Q: What surface does the binder cover?

A: A largely helical, mostly hydrophobic patch on TIR domain-containing adapter molecule 2 from Archelosauria. The binder is a 68-residue minibinder. All structures and outcomes here are computed, not measured.

Q: The target sequence is: EVHSSDEDPENVFYKFVILHSGNDIDEANRLLHLLQNKFCIKPGIIFAEMPSGRHLLQNLNDAVNRSAWTIILLTEHFLSEAWCEFQSYASLMNALNKQHKYNSVIPLRPLNNPLPREKTPCVLQTINALEEDSPGFAKQVQKIFQESKYRQQKAIWEKERTMLQNQGHA

The starting binder is: SLFLATLKIGALIVEDFEASPPSESAEEFAERFKRKARELARKLGISDEDFDEYVDWMAKQLQKRRNQ

Structure prediction before any mutation:
């Protein structure tokens, strides 16, 4: 566990970030600890713990760009409270559309969080999400979060970091 | 994937809604957006029925946020 840049949090490239509703902080933290401790997938972060301020667009873009995988915690709270808000941030959509991020977005359905069928559009009910209550969950997690893909994404992030630093908001 | 298609369509809905005139109702917006983006939704693999339902749902959610 030797990372010369561990001491500077602004230089951390995460394996994953969890995007979640503000009302799901406890669930997001539970999932963070599950992935890091049981599955040894680290470092991770939940969006609520990213730096915050008047530059929310930049914080969302940073979260997605500073992680190999973006986990969307797909709960009733997320759909009712966060779905449209997160999509209104163009930087999130731009980051998710990048070619190298194509397969890095993971919708996740946590335990004990059913979606109300009559209040949820069918397209959101039929997506192929990572299901925590599935017997295959552990196998799917191991299949998705491959160390080689993390290293590949980290190398891209390191190459692009100079560009992000130079893009200042002029 | 269907999830990424849904995110792409959703982002377009938000963009067009934010540019819509204040006098346009959520129902008027939804029908206009459906005409504009139906071919794209089909190319992304979303059925007409699912697309219509999603646009209607999103328009209601966005109108609710605007009224708050």
């Amino acid at each position: 566990e030797v990372h010369s840049s561990d001491e500077d949090p602004e230089n951390v490239f995460y394996k994953f970030v969890i995007l979640h509703s503000g009302n799901d902080i406890d669930e997001a933290n539970r999932l963070l600890h599950l992935l890091q401790n049981k599955f040894c997938i680290k470092p991770g972060i939940i969006f609520a713990e990213m730096p915050s301020g008047r530059h929310l667009l930049q914080n969302l873009n940073d979260a997605v760009n500073r992680s190999a995988w973006t986990i969307i915690l797909l709960t009733e709270h997320f759909l009712s409270e966060a779905w449209c808000e997160f999509q209104s941030y163009a930087s999130l959509m731009n980051a998710l559309n990048k070619q190298h991020k194509y397969n890095s977005v993971i919708p996740l359905r946590p335990l004990n969080n059913p979606l109300p069928r009559e209040k949820t559009p069918c397209v959101l009910q039929t997506i192929n999400a990572l299901e925590e209550d599935s017997p295959g969950f552990a196998k799917q997690v191991q299949k998705i979060f491959q160390e080689s893909k993390y290293r590949q994404q980290k190398a891209i992030w390191e190459k692009e970091r100079t560009m992000l630093q130079n893009q200042g908001h002029a | 994937s269907l999830f990424l298609a849904t995110l792409k369509i959703g982002a377009l809905i938000v963009e067009d809604f934010e540019a819509s005139p204040p006098s346009e109702s959520a129902e008027e917006f939804a029908e206009r957006f459906k005409r504009k983006a139906r071919e794209l939704a089909r190319k992304l693999g979303i059925s007409d029925e699912d697309f219509d339902e999603y646009v209607d749902w999103m328009a209601k959610q966005l109108q609710k946020r605007r009224n708050q």

How do they meet?

A: Binder helices 1 and 3 flank the target's Trp83. Helix 1 also reaches target Val105, Ile127 and Met93, while helix 3 covers Cys84 and the stretch from Pro121 to Leu124. Each trial is compared with the incumbent, the best design so far.

Q: Describe the predicted binding consequence of V14F+L62V+R65N.

A: A large decline. In helix 1, Phe14 keeps target Ser88 but loses Gln87. In helix 3, the shorter Val62 and Asn65 only graze target Cys84, and the Glu85 contact goes, probably leaving that edge poorly covered.

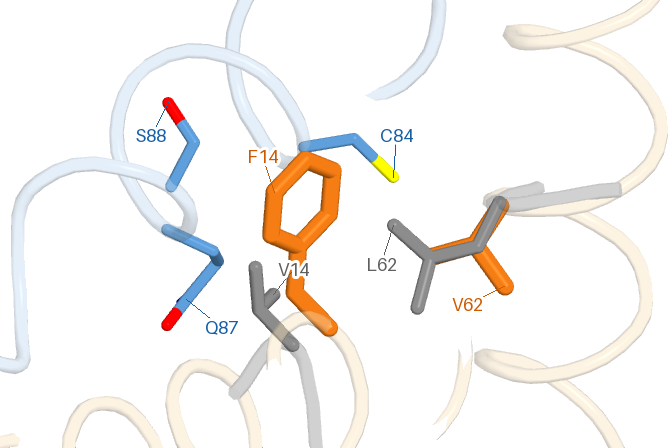
V14F and L62V near target Cys84, Gln87 and Ser88, with old side chains gray, new ones orange and target residues blue. In every panel, a dashed line is a polar contact in that particular model; the text counts only contacts that most of the models share.

Q: Is predicted binding better after T6V+Y54L, or not?

A: Not. It's far worse, and the binder shifts. Tyr54 hydrogen-bonds to target Trp83 and lies against Pro121, Val123 and Leu124; leucine, with no hydroxyl or ring, keeps only Pro121. Val6 trades target Leu124 for Trp83.

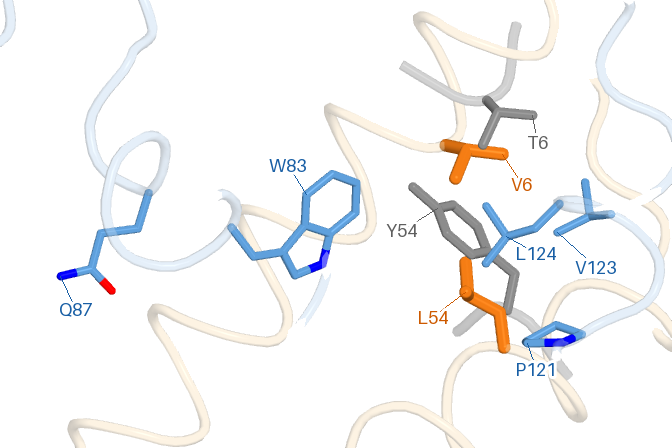
Y54L and T6V with target Trp83, Pro121, Val123 and Leu124.

Q: Would G10D+A11L be expected to help or hurt the interaction?

A: Hurt, badly: no reliable bound arrangement emerges. Gly10 skims target Gln87 and Ala11 rests on Met93, so this face of helix 1 may lack room for these larger side chains.

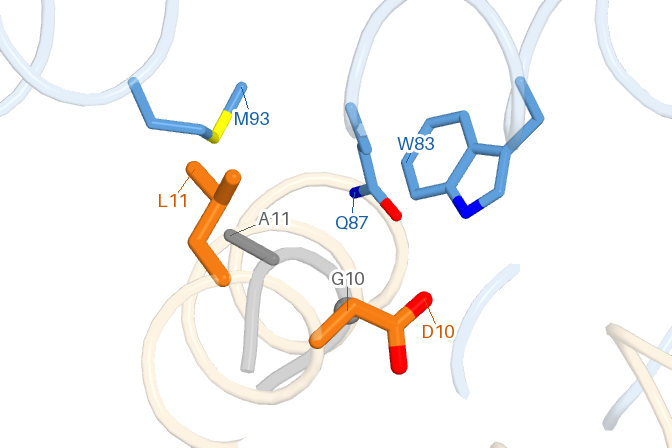
A11L and G10D overlaid on the incumbent's pose, with target Trp83, Gln87 and Met93.

Q: Does V14I+Y54F improve the predicted affinity?

A: No, it drops. Phe54 keeps tyrosine's packing partners but cannot hydrogen-bond to target Trp83. The binder shifts, Ile14 moves from target Gln87 and Ser88 to Trp83 and Cys84, and binder Leu2 loses its packing. The hydroxyl may help anchor the pose.

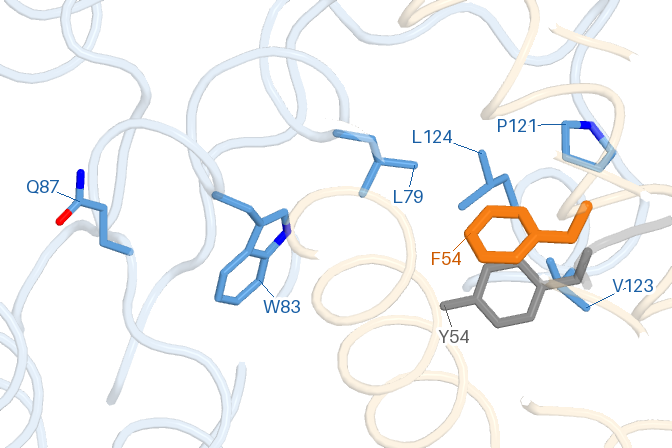
Y54F with target Trp83, Pro121, Val123 and Leu124.

Q: Rate L4M+L7F+Q61M in the predictions: helps, hurts, or neutral?

A: Helps, and this becomes the incumbent. Leu7 packed only on target Trp83; Phe7 adds Gln87, Met93 and Leu96, and its backbone hydrogen-bonds to Gln87. Met4 leaves target Tyr102 for Leu96 and Val105, while Met61 adds Ser80 to Cys84. Fuller hydrophobic burial is a plausible reason, though the three changes share the credit.

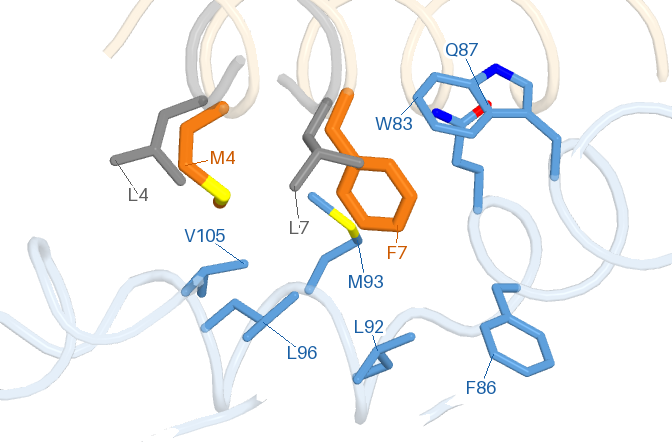
L7F and L4M with target Trp83, Gln87, Met93, Leu96 and Val105.

Q: Say whether F3A+K8E+A11Q hurts or helps modelled binding.

A: Hurts greatly, leaving no dependable pose. Phe3 sits among target Ile72, Trp83, Val105, Pro107 and Ile127, a pocket alanine cannot fill. The changes also replace Lys8, which hydrogen-bonds to target Asn97, and put a polar side chain where Ala11 meets Met93.

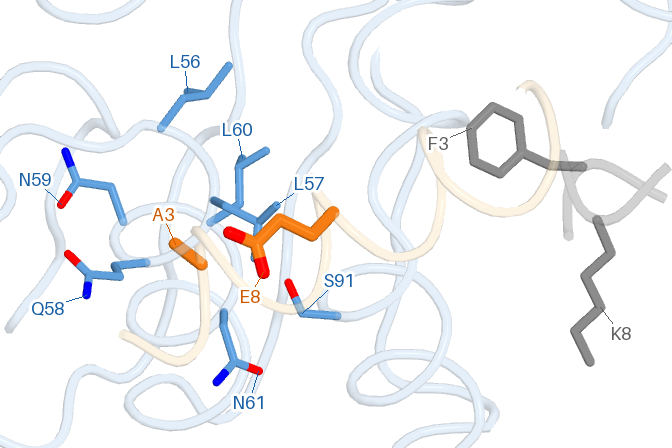
F3A and K8E overlaid on the incumbent's pose, with target Leu56 through Asn61 and Ser91.

Q: What is the predicted consequence of S1M+F7L+Y54W?

A: A steep decline. Back as leucine, binder residue 7 loses its packing on target Gln87, Met93 and Leu96. Trp54 adds target Pro121 but gives up the hydrogen bond to Trp83. Met1, like serine, hardly reaches target Tyr102.

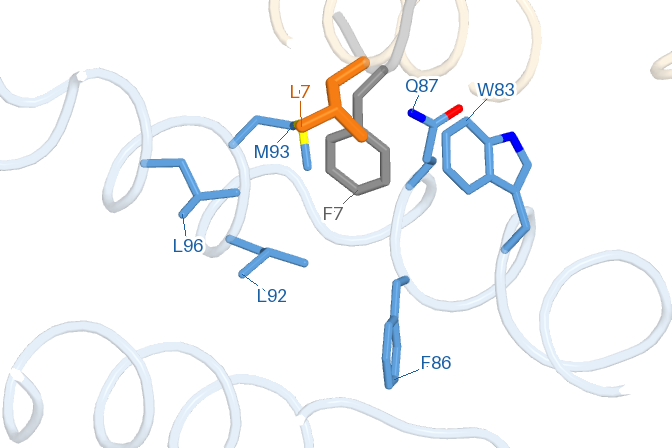
F7L with target Trp83, Gln87, Met93 and Leu96.

Q: Is modelled binding better after E53L+W57Y?

A: No, much worse. Trp57 spans target Leu79, Trp83, Pro121 and Leu124 and hydrogen-bonds to the Lys119 backbone; the smaller tyrosine retains only Leu79 and Pro121. Leu53 touches target Cys122 but cannot make glutamate's hydrogen bond to its backbone. Both losses probably loosen helix 3.

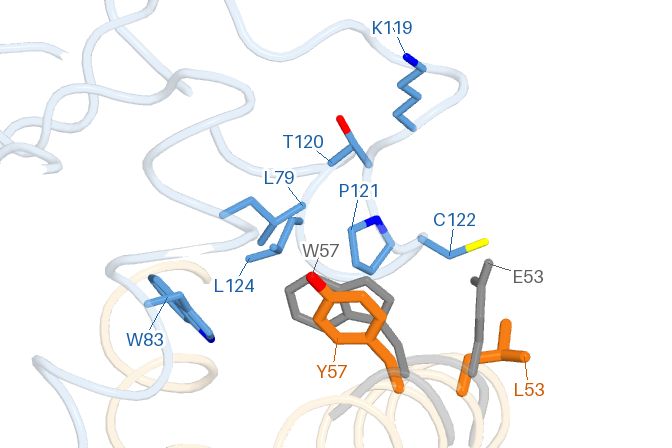
W57Y and E53L with target Leu79, Trp83, Lys119, Pro121 and Cys122.

Q: Would F3V+E18N+R65F help or hurt the predicted interaction?

A: Hurt severely, with no convincing complex. Valine is hydrophobic but likely too short for the Phe3 pocket. The other changes lie at the rim, where Glu18 brushes target Ser88 and Arg65 rests on Cys84.

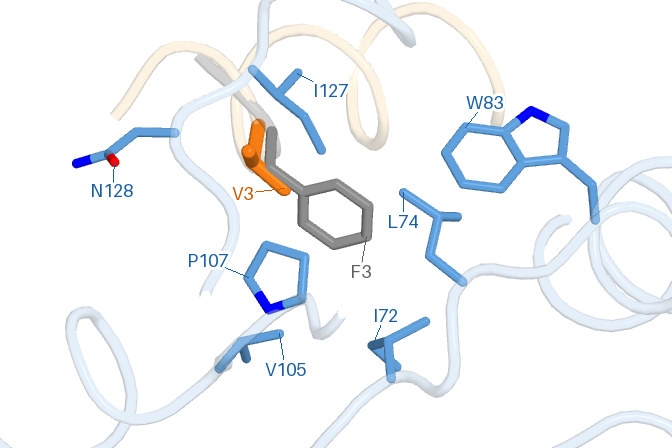
F3V overlaid on the incumbent's pose, with target Ile72, Trp83, Val105, Pro107 and Ile127.

Q: Can you tell me whether F7M+D50Y improves the computed affinity?

A: No, it falls sharply, and the binder's placement becomes uncertain. Flexible methionine may not replace Phe7's flat ring between target Trp83 and Met93. Tyr50 also adds bulk where aspartate just grazed target Cys122 and Val123.

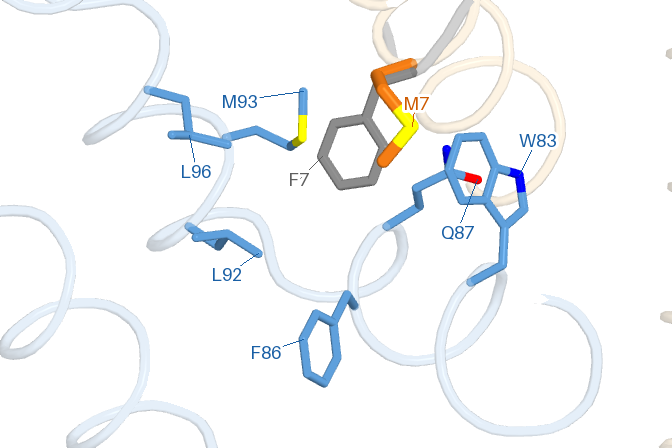
F7M overlaid on the incumbent's pose, with target Trp83, Gln87, Met93 and Leu96.

Q: Rate the predicted effect of L2I+F7M.

A: Hurts heavily, again without a trustworthy pose. Ile2 alters the branching of a side chain that lies on target Val123 and Ile127. Two such results with Met7 point toward the lost ring, without isolating it.

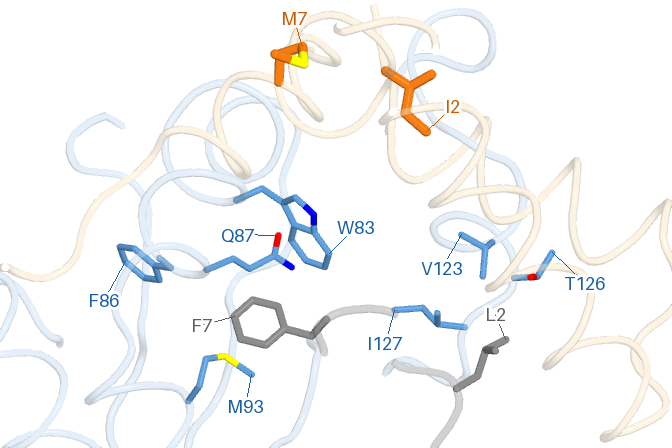
F7M and L2I overlaid on the incumbent's pose, with target Trp83, Met93, Val123 and Ile127.

Q: Say whether F3Y+R65K hurts or helps predicted binding.

A: Hurts a great deal. Tyr3 hydrogen-bonds to the target's Val105 backbone but loses Ile72, Trp83 and Pro107, suggesting that the hydroxyl keeps the ring from seating fully. Binder Leu2 loses its packing too, and Lys65 leaves target Cys84, scarcely reaching Glu85.

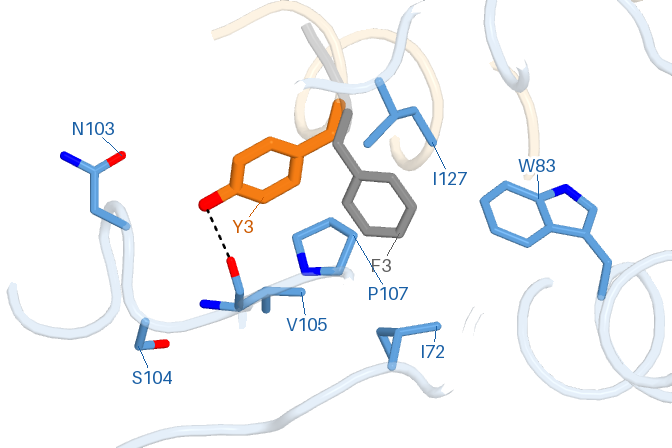
F3Y with target Ile72, Trp83, Val105, Pro107 and Ile127.

Q: Describe the computed consequence of G10N+W57H.

A: A large decline, with no settled binding mode. Histidine is smaller and more polar than Trp57 and probably cannot bridge target Leu79 and Leu124. Asn10 may also crowd target Gln87.

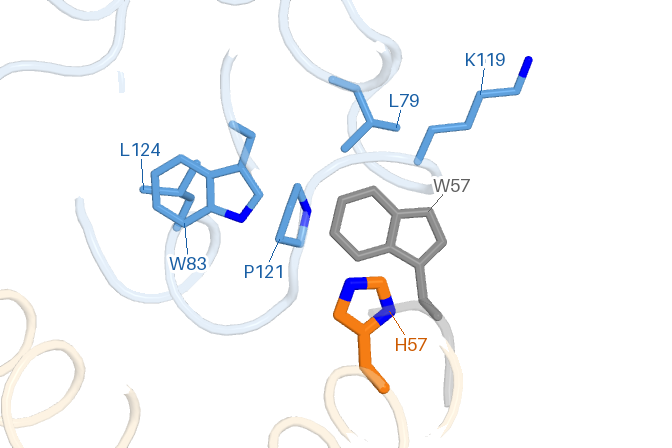
W57H overlaid on the incumbent's pose, with target Leu79, Trp83, Pro121 and Leu124.

Q: Is predicted binding better after T6L+V14H+R65Q, or not?

A: Not. It's worse. Leu6 adds target Trp83 and Ile127 to threonine's contacts, and His14 adds Cys84, while Gln65 loosens arginine's hold on Cys84. The mostly added contacts don't explain the decline.

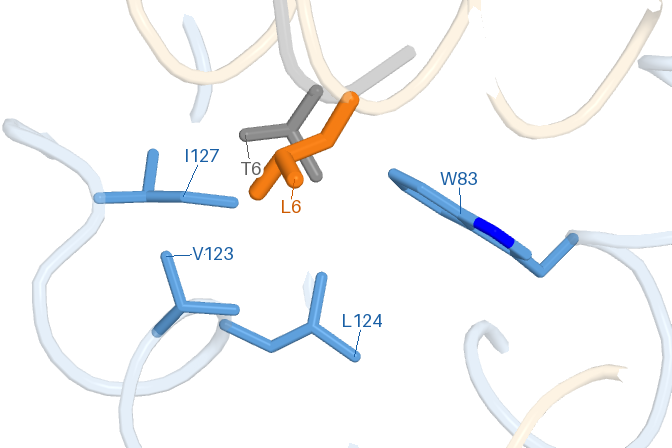
T6L with target Trp83, Val123, Leu124 and Ile127.

Q: Would L2F+A11Q+V14D be expected to help or hurt?

A: Hurt. Phe2 keeps leucine's partners and Asp14 adds target Gln87. Gln11 trades target Met93 for hydrogen bonds to Gln87 and the Tyr89 backbone. However, binder Phe7 loses Leu96 and its own bond to Gln87, so the new polar contacts may come at the expense of a better fit.

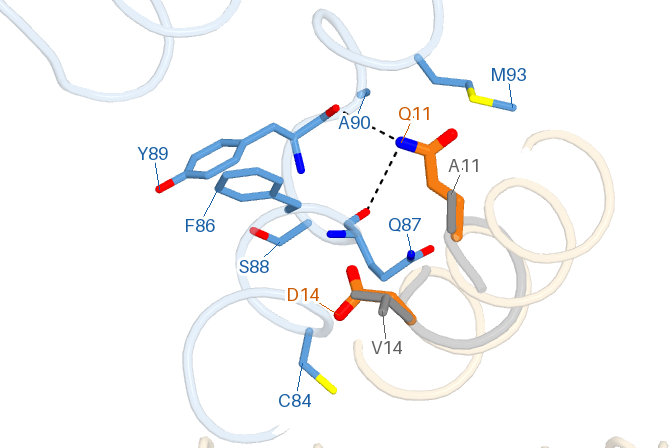
A11Q and V14D with target Gln87, Ser88, Tyr89 and Met93.

Q: Does A37G+I46S improve the predicted affinity?

A: Yes, it improves, and this becomes the incumbent. Binder residue 37, in helix 2, has no lasting target contact before or after, and Ser46, in a loop, only skims target Val123. Tyr54 regains target Leu124, while Leu2 and Thr6 lose packing around Val123. The contacts offer no clear explanation; the binder may settle slightly differently.

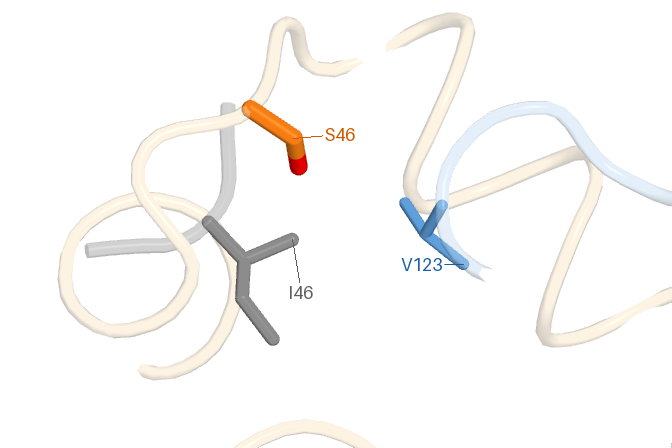
I46S with target Val123.

Q: Rate Y54F+W57F+M61E as predicted: helps, hurts, or neutral?

A: Hurts greatly, and no credible pose remains. Phe54 lacks the hydroxyl that bonds to target Trp83, Phe57 offers less surface than tryptophan, and Glu61 puts a charge where methionine lay on target Ser80. Any of these could contribute.

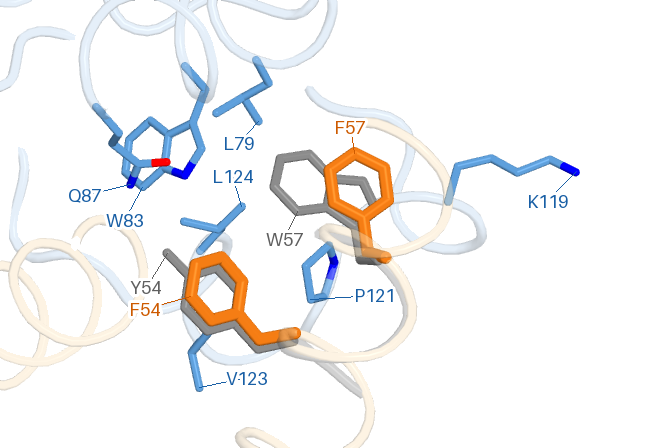
W57F and Y54F overlaid on the incumbent's pose, with target Leu79, Trp83, Pro121 and Leu124.

Q: Which design is best overall?

A: The one carrying L4M+L7F+Q61M and A37G+I46S, predicted to bind far better than the start, with a confidently modelled interface.

Its sequence is: SLFMATFKIGALIVEDFEASPPSESAEEFAERFKRKGRELARKLGSSDEDFDEYVDWMAKMLQKRRNQ

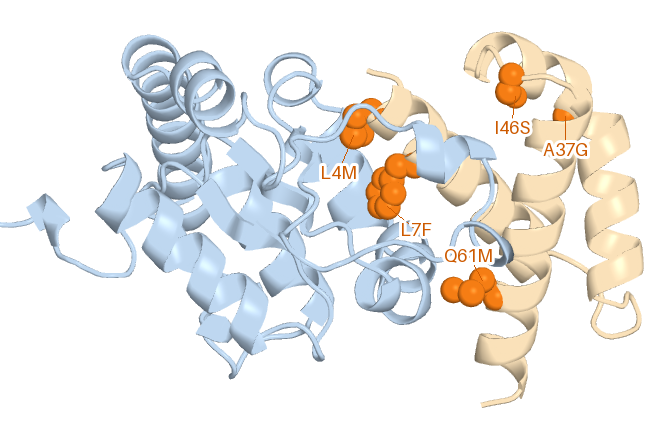
The final complex, with the target pale blue, the binder pale orange and side chains that differ from the start as orange spheres.

Q: What does this target want from a binder?

A: The predictions favor four aromatic side chains around target Trp83. In helix 1, Phe3 fills the pocket by target Ile72, Val105 and Pro107, and Phe7 reaches Phe86, Met93 and Leu96. In helix 3, Tyr54 supplies a hydroxyl for Trp83, and Trp57 spans Leu79 to Leu124.

Around them, the predictions favor methionine at binder positions 4 and 61, Glu53 for the target's Cys122 backbone, small residues at 10 and 11, Val14 against Ser88, and Met58, Leu62 and Arg65 over Cys84.

They disfavor shrinking the aromatics, adding a hydroxyl at position 3, removing the one at 54, and gaining rim contacts at the core's expense. Because every trial combines changes, these preferences for individual positions remain inferences.